User: The target is a DUF3885 domain-containing protein from Pseudomonadota.

Target sequence: MDFKRITHELTGAGPYRHALFYTFPGGLRFELSEGDSPLDLMLTALHRATVIARDVFGTQDRVLVHMQRFVGASGFELRETLRELRLAGIAVPKVRAIWREADSDTDASDIGSWINCAFEVPAAKLQNLLWCALATDLSTVCPNPQCRVYLIQPASGILLHPYDDRGMDVICRDSTRLRPLYEKHHAWLLDYDRDAMERTFNPAC

Starting minibinder: GVEELSEDIKRLIEELEGKDVGIELTKQDKQEVKTFYDFFMENLGIFKNETSRQMIKNLISKYPVFQKSKKLKKVFEDAFDKV

The predicted pose of the binder on its target:
Amino acid sequence: MDFKRITHELTGAGPYRHALFYTFPGGLRFELSEGDSPLDLMLTALHRATVIARDVFGTQDRVLVHMQRFVGASGFELRETLRELRLAGIAVPKVRAIWREADSDTDASDIGSWINCAFEVPAAKLQNLLWCALATDLSTVCPNPQCRVYLIQPASGILLHPYDDRGMDVICRDSTRLRPLYEKHHAWLLDYDRDAMERTFNPAC
Amino acid sequence: GVEELSEDIKRLIEELEGKDVGIELTKQDKQEVKTFYDFFMENLGIFKNETSRQMIKNLISKYPVFQKSKKLKKVFEDAFDKV
Repeated sequence: MDFKRITHELTGAGPYRHALFYTFPGGLRFELSEGDSPLDLMLTALHRATVIARDVFGTQDRVLVHMQRFVGASGFELRETLRELRLAGIAVPKVRAIWREADSDTDASDIGSWINCAFEVPAAKLQNLLWCALATDLSTVCPNPQCRVYLIQPASGILLHPYDDRGMDVICRDSTRLRPLYEKHHAWLLDYDRDAMERTFNPAC
Repeated sequence: GVEELSEDIKRLIEELEGKDVGIELTKQDKQEVKTFYDFFMENLGIFKNETSRQMIKNLISKYPVFQKSKKLKKVFEDAFDKV
């Protein structure tokens, strides 16, 4: 399976952007947690993300993972990320795609670059991956690999991007496939973007 | 089973809130126990592998209320081991 090509067809070439919802039409943006307590943020986010992810992947044996990590010239950050992923039960398999992308500018190459790694894992690892994505900004939460995580179902083209403990983007080339998530988890839709999502799924209003 | 462990956790929370023991629990301590309890109850059957269970147990261990009450810590840890 050509994992790089699959991710490219879903999200396009180049480094992933922070805000997939604003880049791709017809997506969803969920509020995973609210408030200020790190414990409440992590546990609420883990719950909501797990429920949504199980609705997408619950019948699948495997999940396609795309991981991104910004690394400096030494690459030390990548070794730390891989160690923390392993502590979360995620070992990057031998069958994978790895590629590098410049952040924004060729003159910045000495500063660092994005390492991309795409691979499949058993669906049983879904919650472990969600933990890794949600821990990023929560210093008391370990393991914490400090990487971006995109979870992909290639058959449907649905991609989940829990970008931190507060939010998750969900995109699909065919936005009608997202309607069940929109309807079932309407209460968790991010308020700021709710009108845009309602225009997508209730256009006759 | 899981129902028995859930009742143990509920009873211990009631004991901590109600009476007891010579341990001074802050409002934050009580809120943290309730947050973990609510999470446990909402997520029964979600922790499908030993690594996921260990990650949540490690998180529990970082909070002062579970350092103050090893009995409460053990009950929560045992609950997550049996799911």

Model: All structures and outcomes here are computed predictions, with no experimental confirmation.

User: What is the verdict on arginine in place of the binder's Glu42?

Model: Detrimental, by prediction. Glu42, on helix 2, only grazes the target's His47, yet with arginine the binder has no reliable placement. So light a contact does not explain the loss. The starting design remains the template, the best version so far.

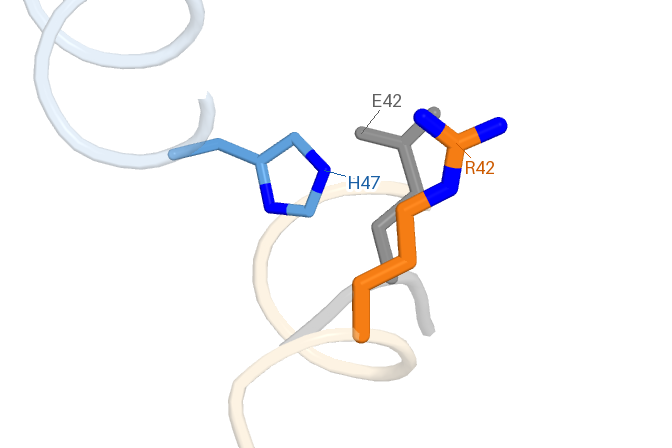
Arginine in place of Glu42 near target His47, with the old side chain gray, the new one orange and target residues blue. In every panel, a dashed line is a polar contact in that particular model; the text goes by what most predictions agree on, which may be fewer bonds.

User: What does leucine in place of Thr35 do to the binder's affinity?

Model: It is predicted to lower it. Thr35, on helix 2, rests against the target's Leu39 and Asp40 and hydrogen-bonds to Asp40. Leucine cannot make that bond, which may be why the pose becomes uncertain.

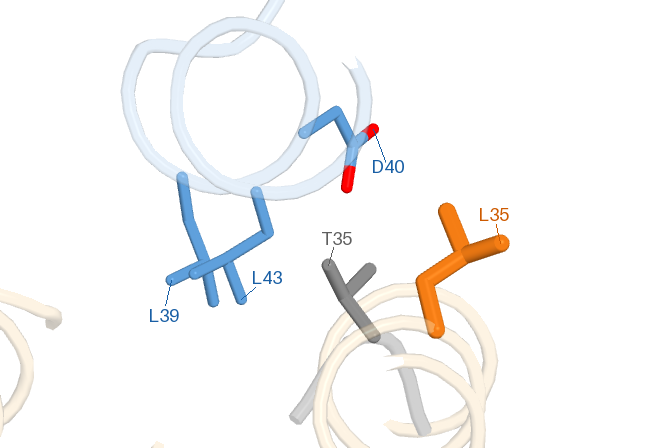
Leucine in place of Thr35, with target Leu39, Asp40 and Leu43.

User: Would serine in place of Tyr63 improve the template?

Model: Yes, a large predicted improvement, and this becomes the template. Either side chain at this loop position touches target Leu39. Elsewhere, binder Gln28 gains a hydrogen bond to target Asp40 and binder Glu32 meets target Ser37, while helix 3 gives up some packing. A smaller residue may let the binder settle differently.

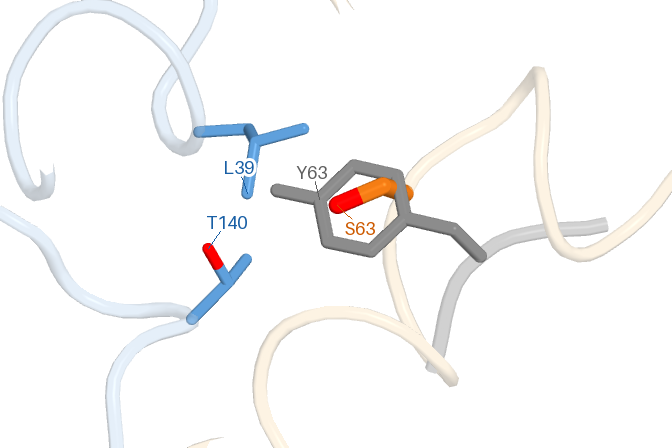
Serine in place of Tyr63, with target Leu39 and Thr140.

User: Are tryptophan in place of Ile46 and aspartate in place of Leu59 expected to enhance or reduce affinity?

Model: They are expected to reduce it sharply. Ile46, on helix 3, touches target Gln127, and Leu59, on helix 4, sits among target Leu39, Leu43 and Trp131. The variant has no dependable pose. Burying a charge in that hydrophobic patch is a likely cost, though the tryptophan may contribute.

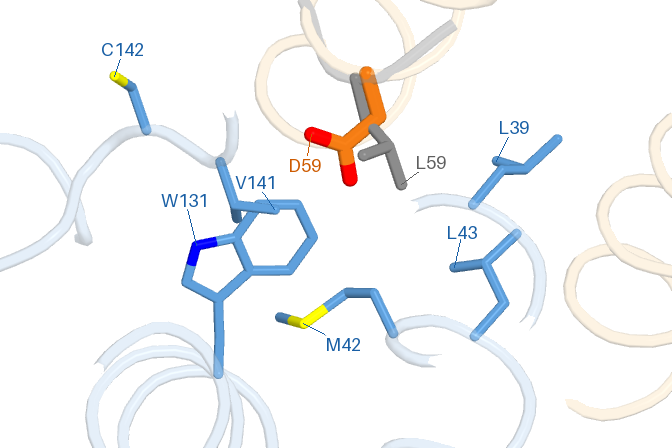
Aspartate in place of Leu59, overlaid on the template's pose, with target Leu39, Leu43 and Trp131.

User: Do histidine in place of Gln28 and isoleucine in place of Ser63 leave binding unchanged?

Model: No, predicted binding falls steeply. Histidine, on helix 2, loses the hydrogen bond to target Asp40, while isoleucine still touches target Leu39. The lost bond or the renewed bulk at 63 could be responsible.

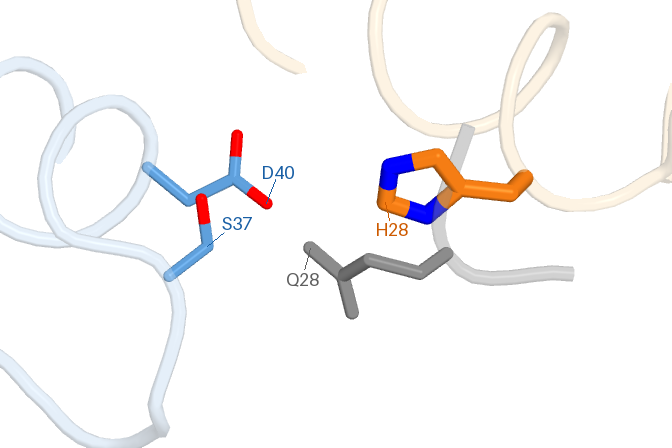
Histidine in place of Gln28, with target Ser37 and Asp40.

User: Does isoleucine in place of Leu59 undermine what the template does well?

Model: Yes, severely, in the prediction. Leucine fits against target Leu39, Leu43 and Trp131, whereas isoleucine leaves the binder's placement uncertain. It is similarly hydrophobic but branches closer to the backbone, so shape seems to matter here.

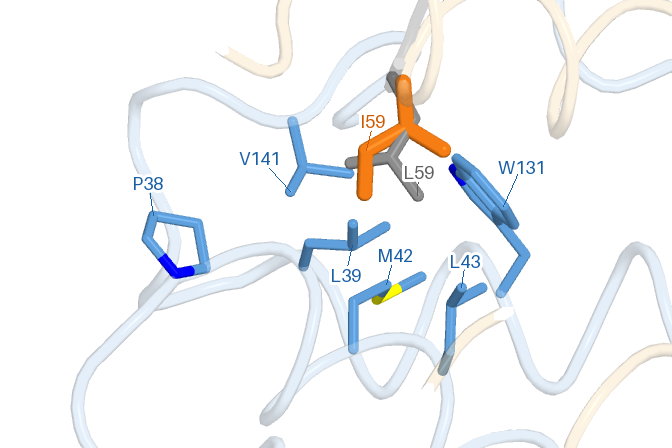
Isoleucine in place of Leu59, with target Leu39, Leu43 and Trp131.

User: What is the verdict on tyrosine in place of Thr51 with histidine in place of Lys62?

Model: Predicted to be detrimental. On helix 4, tyrosine keeps threonine's contact with target Ala88 and reaches its neighbor Gly89. Histidine touches target Thr140 but lacks lysine's hydrogen bond to that backbone, and binder Asn43 loses its bond to target His47. The added packing may not repay those bonds.

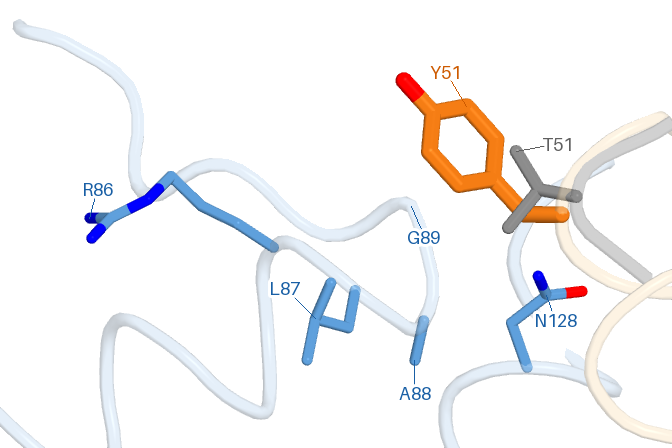
Tyrosine in place of Thr51, with target Ala88 and Gly89.

User: What do leucine in place of Phe36 and glutamine in place of Met55 do to affinity?

Model: They lower predicted affinity greatly. Phe36, on helix 2, meets target Leu43, and Met55, on helix 4, lies against target Ala88, Trp131 and Pro143. No reliable pose remains. Both changes alter nonpolar contacts, and this step cannot separate them.

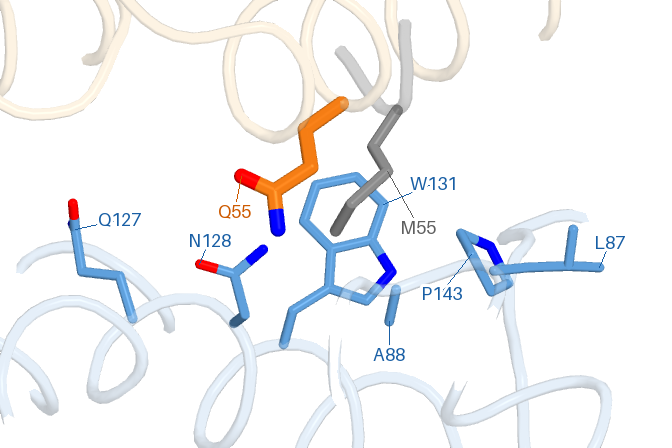
Glutamine in place of Met55, overlaid on the template's pose, with target Ala88, Trp131 and Pro143.

User: Would lysine in place of Gln28 and asparagine in place of Met55 improve the template?

Model: No, a predicted setback. Lysine only brushes target Ser37 and makes no bond to target Asp40. Asparagine keeps target Trp131 and Pro143 but misses Ala88. A short polar side chain probably covers this patch less well, though either change could matter.

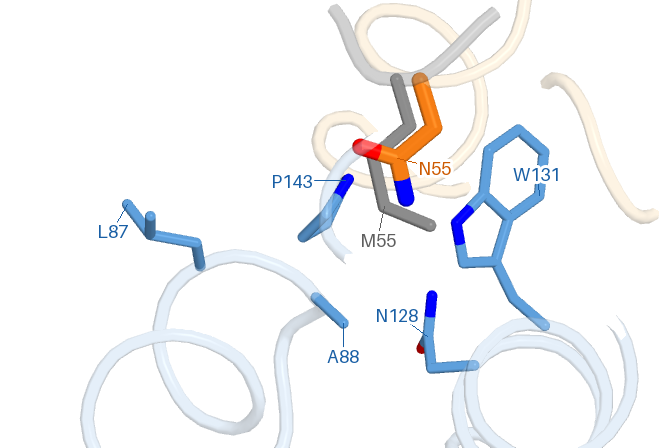
Asparagine in place of Met55, with target Ala88, Trp131 and Pro143.

User: Should lysine in place of Glu32 and histidine in place of Glu42 enhance or reduce affinity?

Model: They are expected to reduce it greatly. In this template, Glu32 and Glu42, both on helix 2, hydrogen-bond to target Ser37 and His47 respectively. The variant docks differently, with lysine against target Leu43 and Thr44 and histidine making no lasting contact. Glu32 lies near the like-charged target Asp40, but any relief of that repulsion appears outweighed.

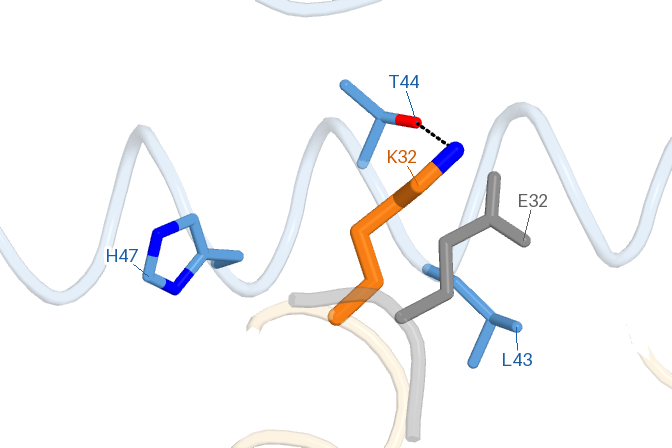
Lysine in place of Glu32, with the old binder overlaid on the new pose, near target Leu43, Thr44 and His47.

User: Do aspartate in place of Gly45 and methionine in place of Ser52 leave binding unchanged?

Model: No, predicted binding rises, and both enter the template. On helix 3, aspartate forms a salt bridge with target Arg54 where glycine has no stable contact. On helix 4, methionine trades serine's hydrogen bond to target Asn128 for packing across target Gln127, Asn128 and Trp131. Charge pairing, broader coverage or both may account for the gain.

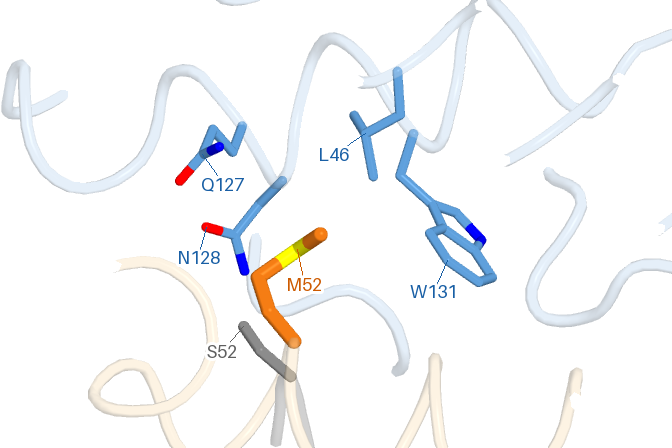
Methionine in place of Ser52, with target Gln127, Asn128 and Trp131.

User: Do aspartate in place of Met52 and lysine in place of Met55 undermine the template?

Model: Yes, the predicted loss is large, and the pose becomes unreliable. Both methionines lie against target Trp131. Charged side chains there would probably have to shed water for little return.

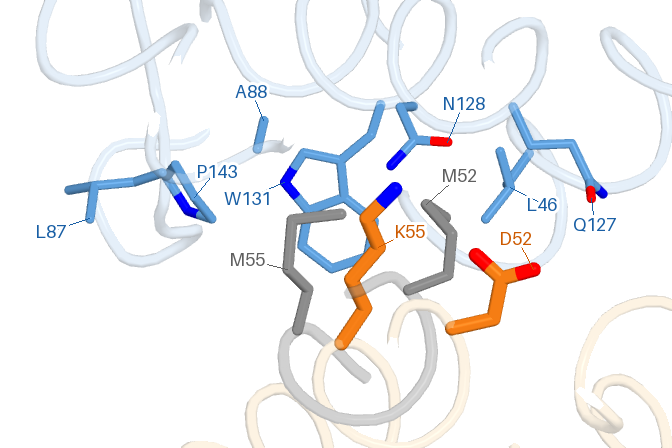
Aspartate and lysine in place of Met52 and Met55, overlaid on the template's pose, with target Asn128, Trp131 and Pro143.

User: What is the verdict on glutamine in place of Thr51 with asparagine in place of Met52?

Model: Detrimental, as modelled. Glutamine exchanges contact with target Ala88 for hydrogen bonds to the backbone of target Arg86 and Leu87, and asparagine bonds to target Asn128. Methionine's packing disappears, as do the contacts of binder Phe39 and Asn43 with target His47. The new bonds apparently fail to compensate.

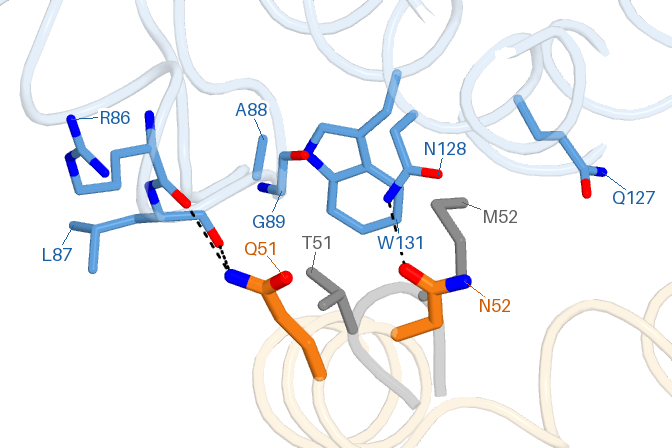
Glutamine and asparagine in place of Thr51 and Met52, with target Arg86, Leu87 and Asn128.

User: What do leucine in place of Phe36 and tyrosine in place of Ile60 do to affinity?

Model: They raise predicted affinity, and both join the template. Leucine retains little contact with target Leu43, but binder Thr35 now meets that residue. Tyrosine, on helix 4, lies against target Leu39, which isoleucine only skims, and binder Leu59 reaches target Pro38. Neither change can take sole credit. Since Leu36 is tolerated here, its earlier partner Gln55 looks the likelier cause of that pair's loss.

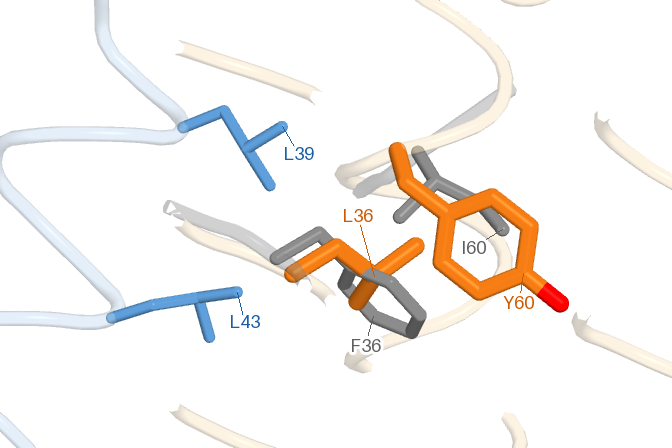
Leucine and tyrosine in place of Phe36 and Ile60, with target Leu39 and Leu43.

User: Would tryptophan in place of Asp45 improve the template?

Model: No, it is predicted to be a lateral move, so aspartate stays. The salt bridge gives way to packing against target Thr50, Arg54 and Gln127, suggesting that a broad ring can stand in for the charge pair.

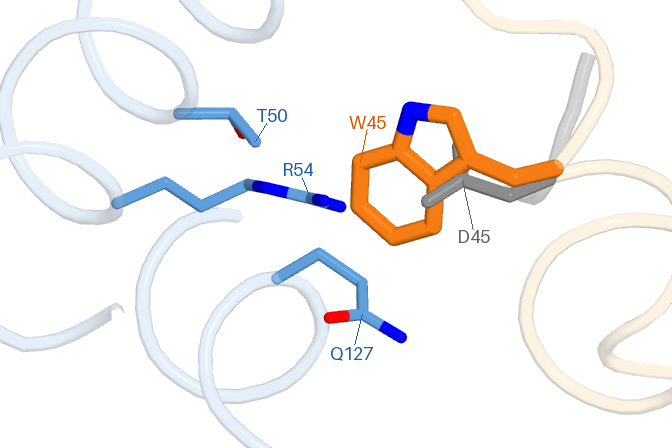
Tryptophan in place of Asp45, with target Thr50, Arg54 and Gln127.

User: Is tyrosine in place of Leu59 expected to enhance or reduce affinity?

Model: It is expected to reduce it sharply. Tyrosine hydrogen-bonds to the backbone of target Pro38 and reaches target Val141, but loses leucine's contact with target Leu43. Binder Lys62 also loses its bond to target Thr140. The ring may be too large for a site that suits leucine's shape.

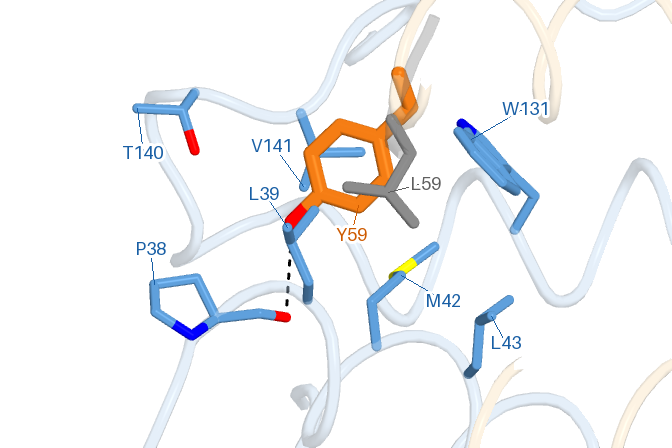
Tyrosine in place of Leu59, with target Pro38, Leu43, Trp131 and Val141.

User: Do arginine in place of Gln31 and serine in place of Asn49 leave binding unchanged?

Model: Yes, predicted binding is about the same, and the template stands. Arginine, on helix 2, turns a faint contact with target Asp40 into a salt bridge, while serine, in a loop, drops the hydrogen bond to target Asn128. The effects may cancel, or both may be small.

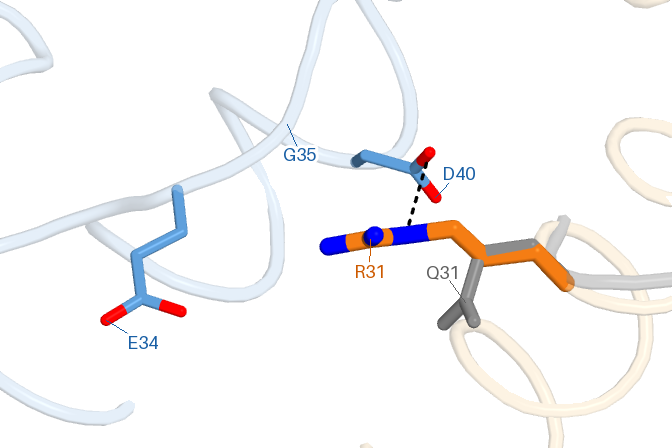
Arginine in place of Gln31, with target Glu34, Gly35 and Asp40.

User: Do glutamate in place of Asp45 and glutamine in place of Met55 undermine the template?

Model: Yes, heavily, by prediction. The binder shifts, and glutamate misses the salt bridge to target Arg54 despite keeping the charge. Glutamine touches target Trp131 and Val141 but leaves target Ala88 and Pro143. This fits a preference for methionine at 55, although that position never changes alone.

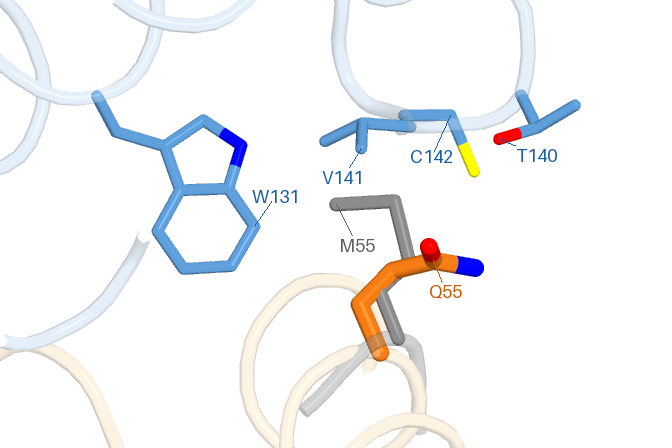
Glutamine in place of Met55, with the old binder overlaid on the new pose, near target Trp131 and Val141.

User: Which design comes out best overall?

Model: The one carrying Leu36, Asp45, Met52, Tyr60 and Ser63. It ranks far above the start and has a confidently predicted interface.

Its sequence: GVEELSEDIKRLIEELEGKDVGIELTKQDKQEVKTLYDFFMENLDIFKNETMRQMIKNLYSKSPVFQKSKKLKKVFEDAFDKV

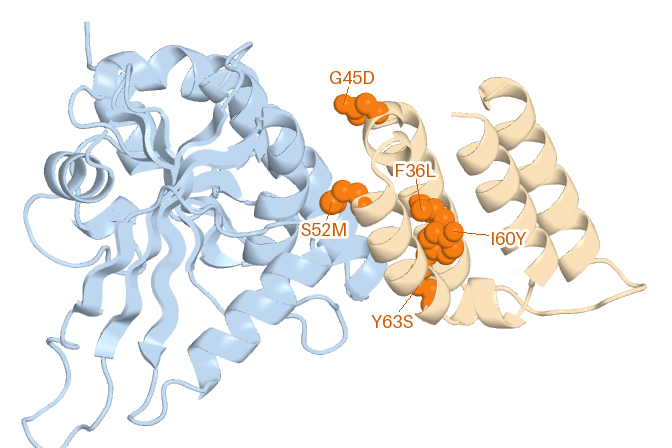
The final complex, with the target pale blue, the binder pale orange and side chains that differ from the start as orange spheres.

User: What does this target want from a binder?

Model: The predictions favor closely fitted nonpolar side chains on helix 4, facing the target's Leu39, Leu43 and Trp131. Binder Leu59 is the clearest case, supported by Met55 and Met52. They also favor a small serine at 63, and Tyr60 paired with Leu36.

Around that core, they favor hydrogen bonds from binder Gln28 and Thr35 to target Asp40, from binder Asn43 to target His47, and from binder Lys62 to the backbone of target Thr140. Position 45 can meet target Arg54 with aspartate or tryptophan.

They disfavor reshaping Leu59, polar or charged replacements for the two methionines, leucine at 35, and replacing Glu42, alone or together with Glu32. Many of these preferences rest on paired changes, so they are less certain than those from single changes.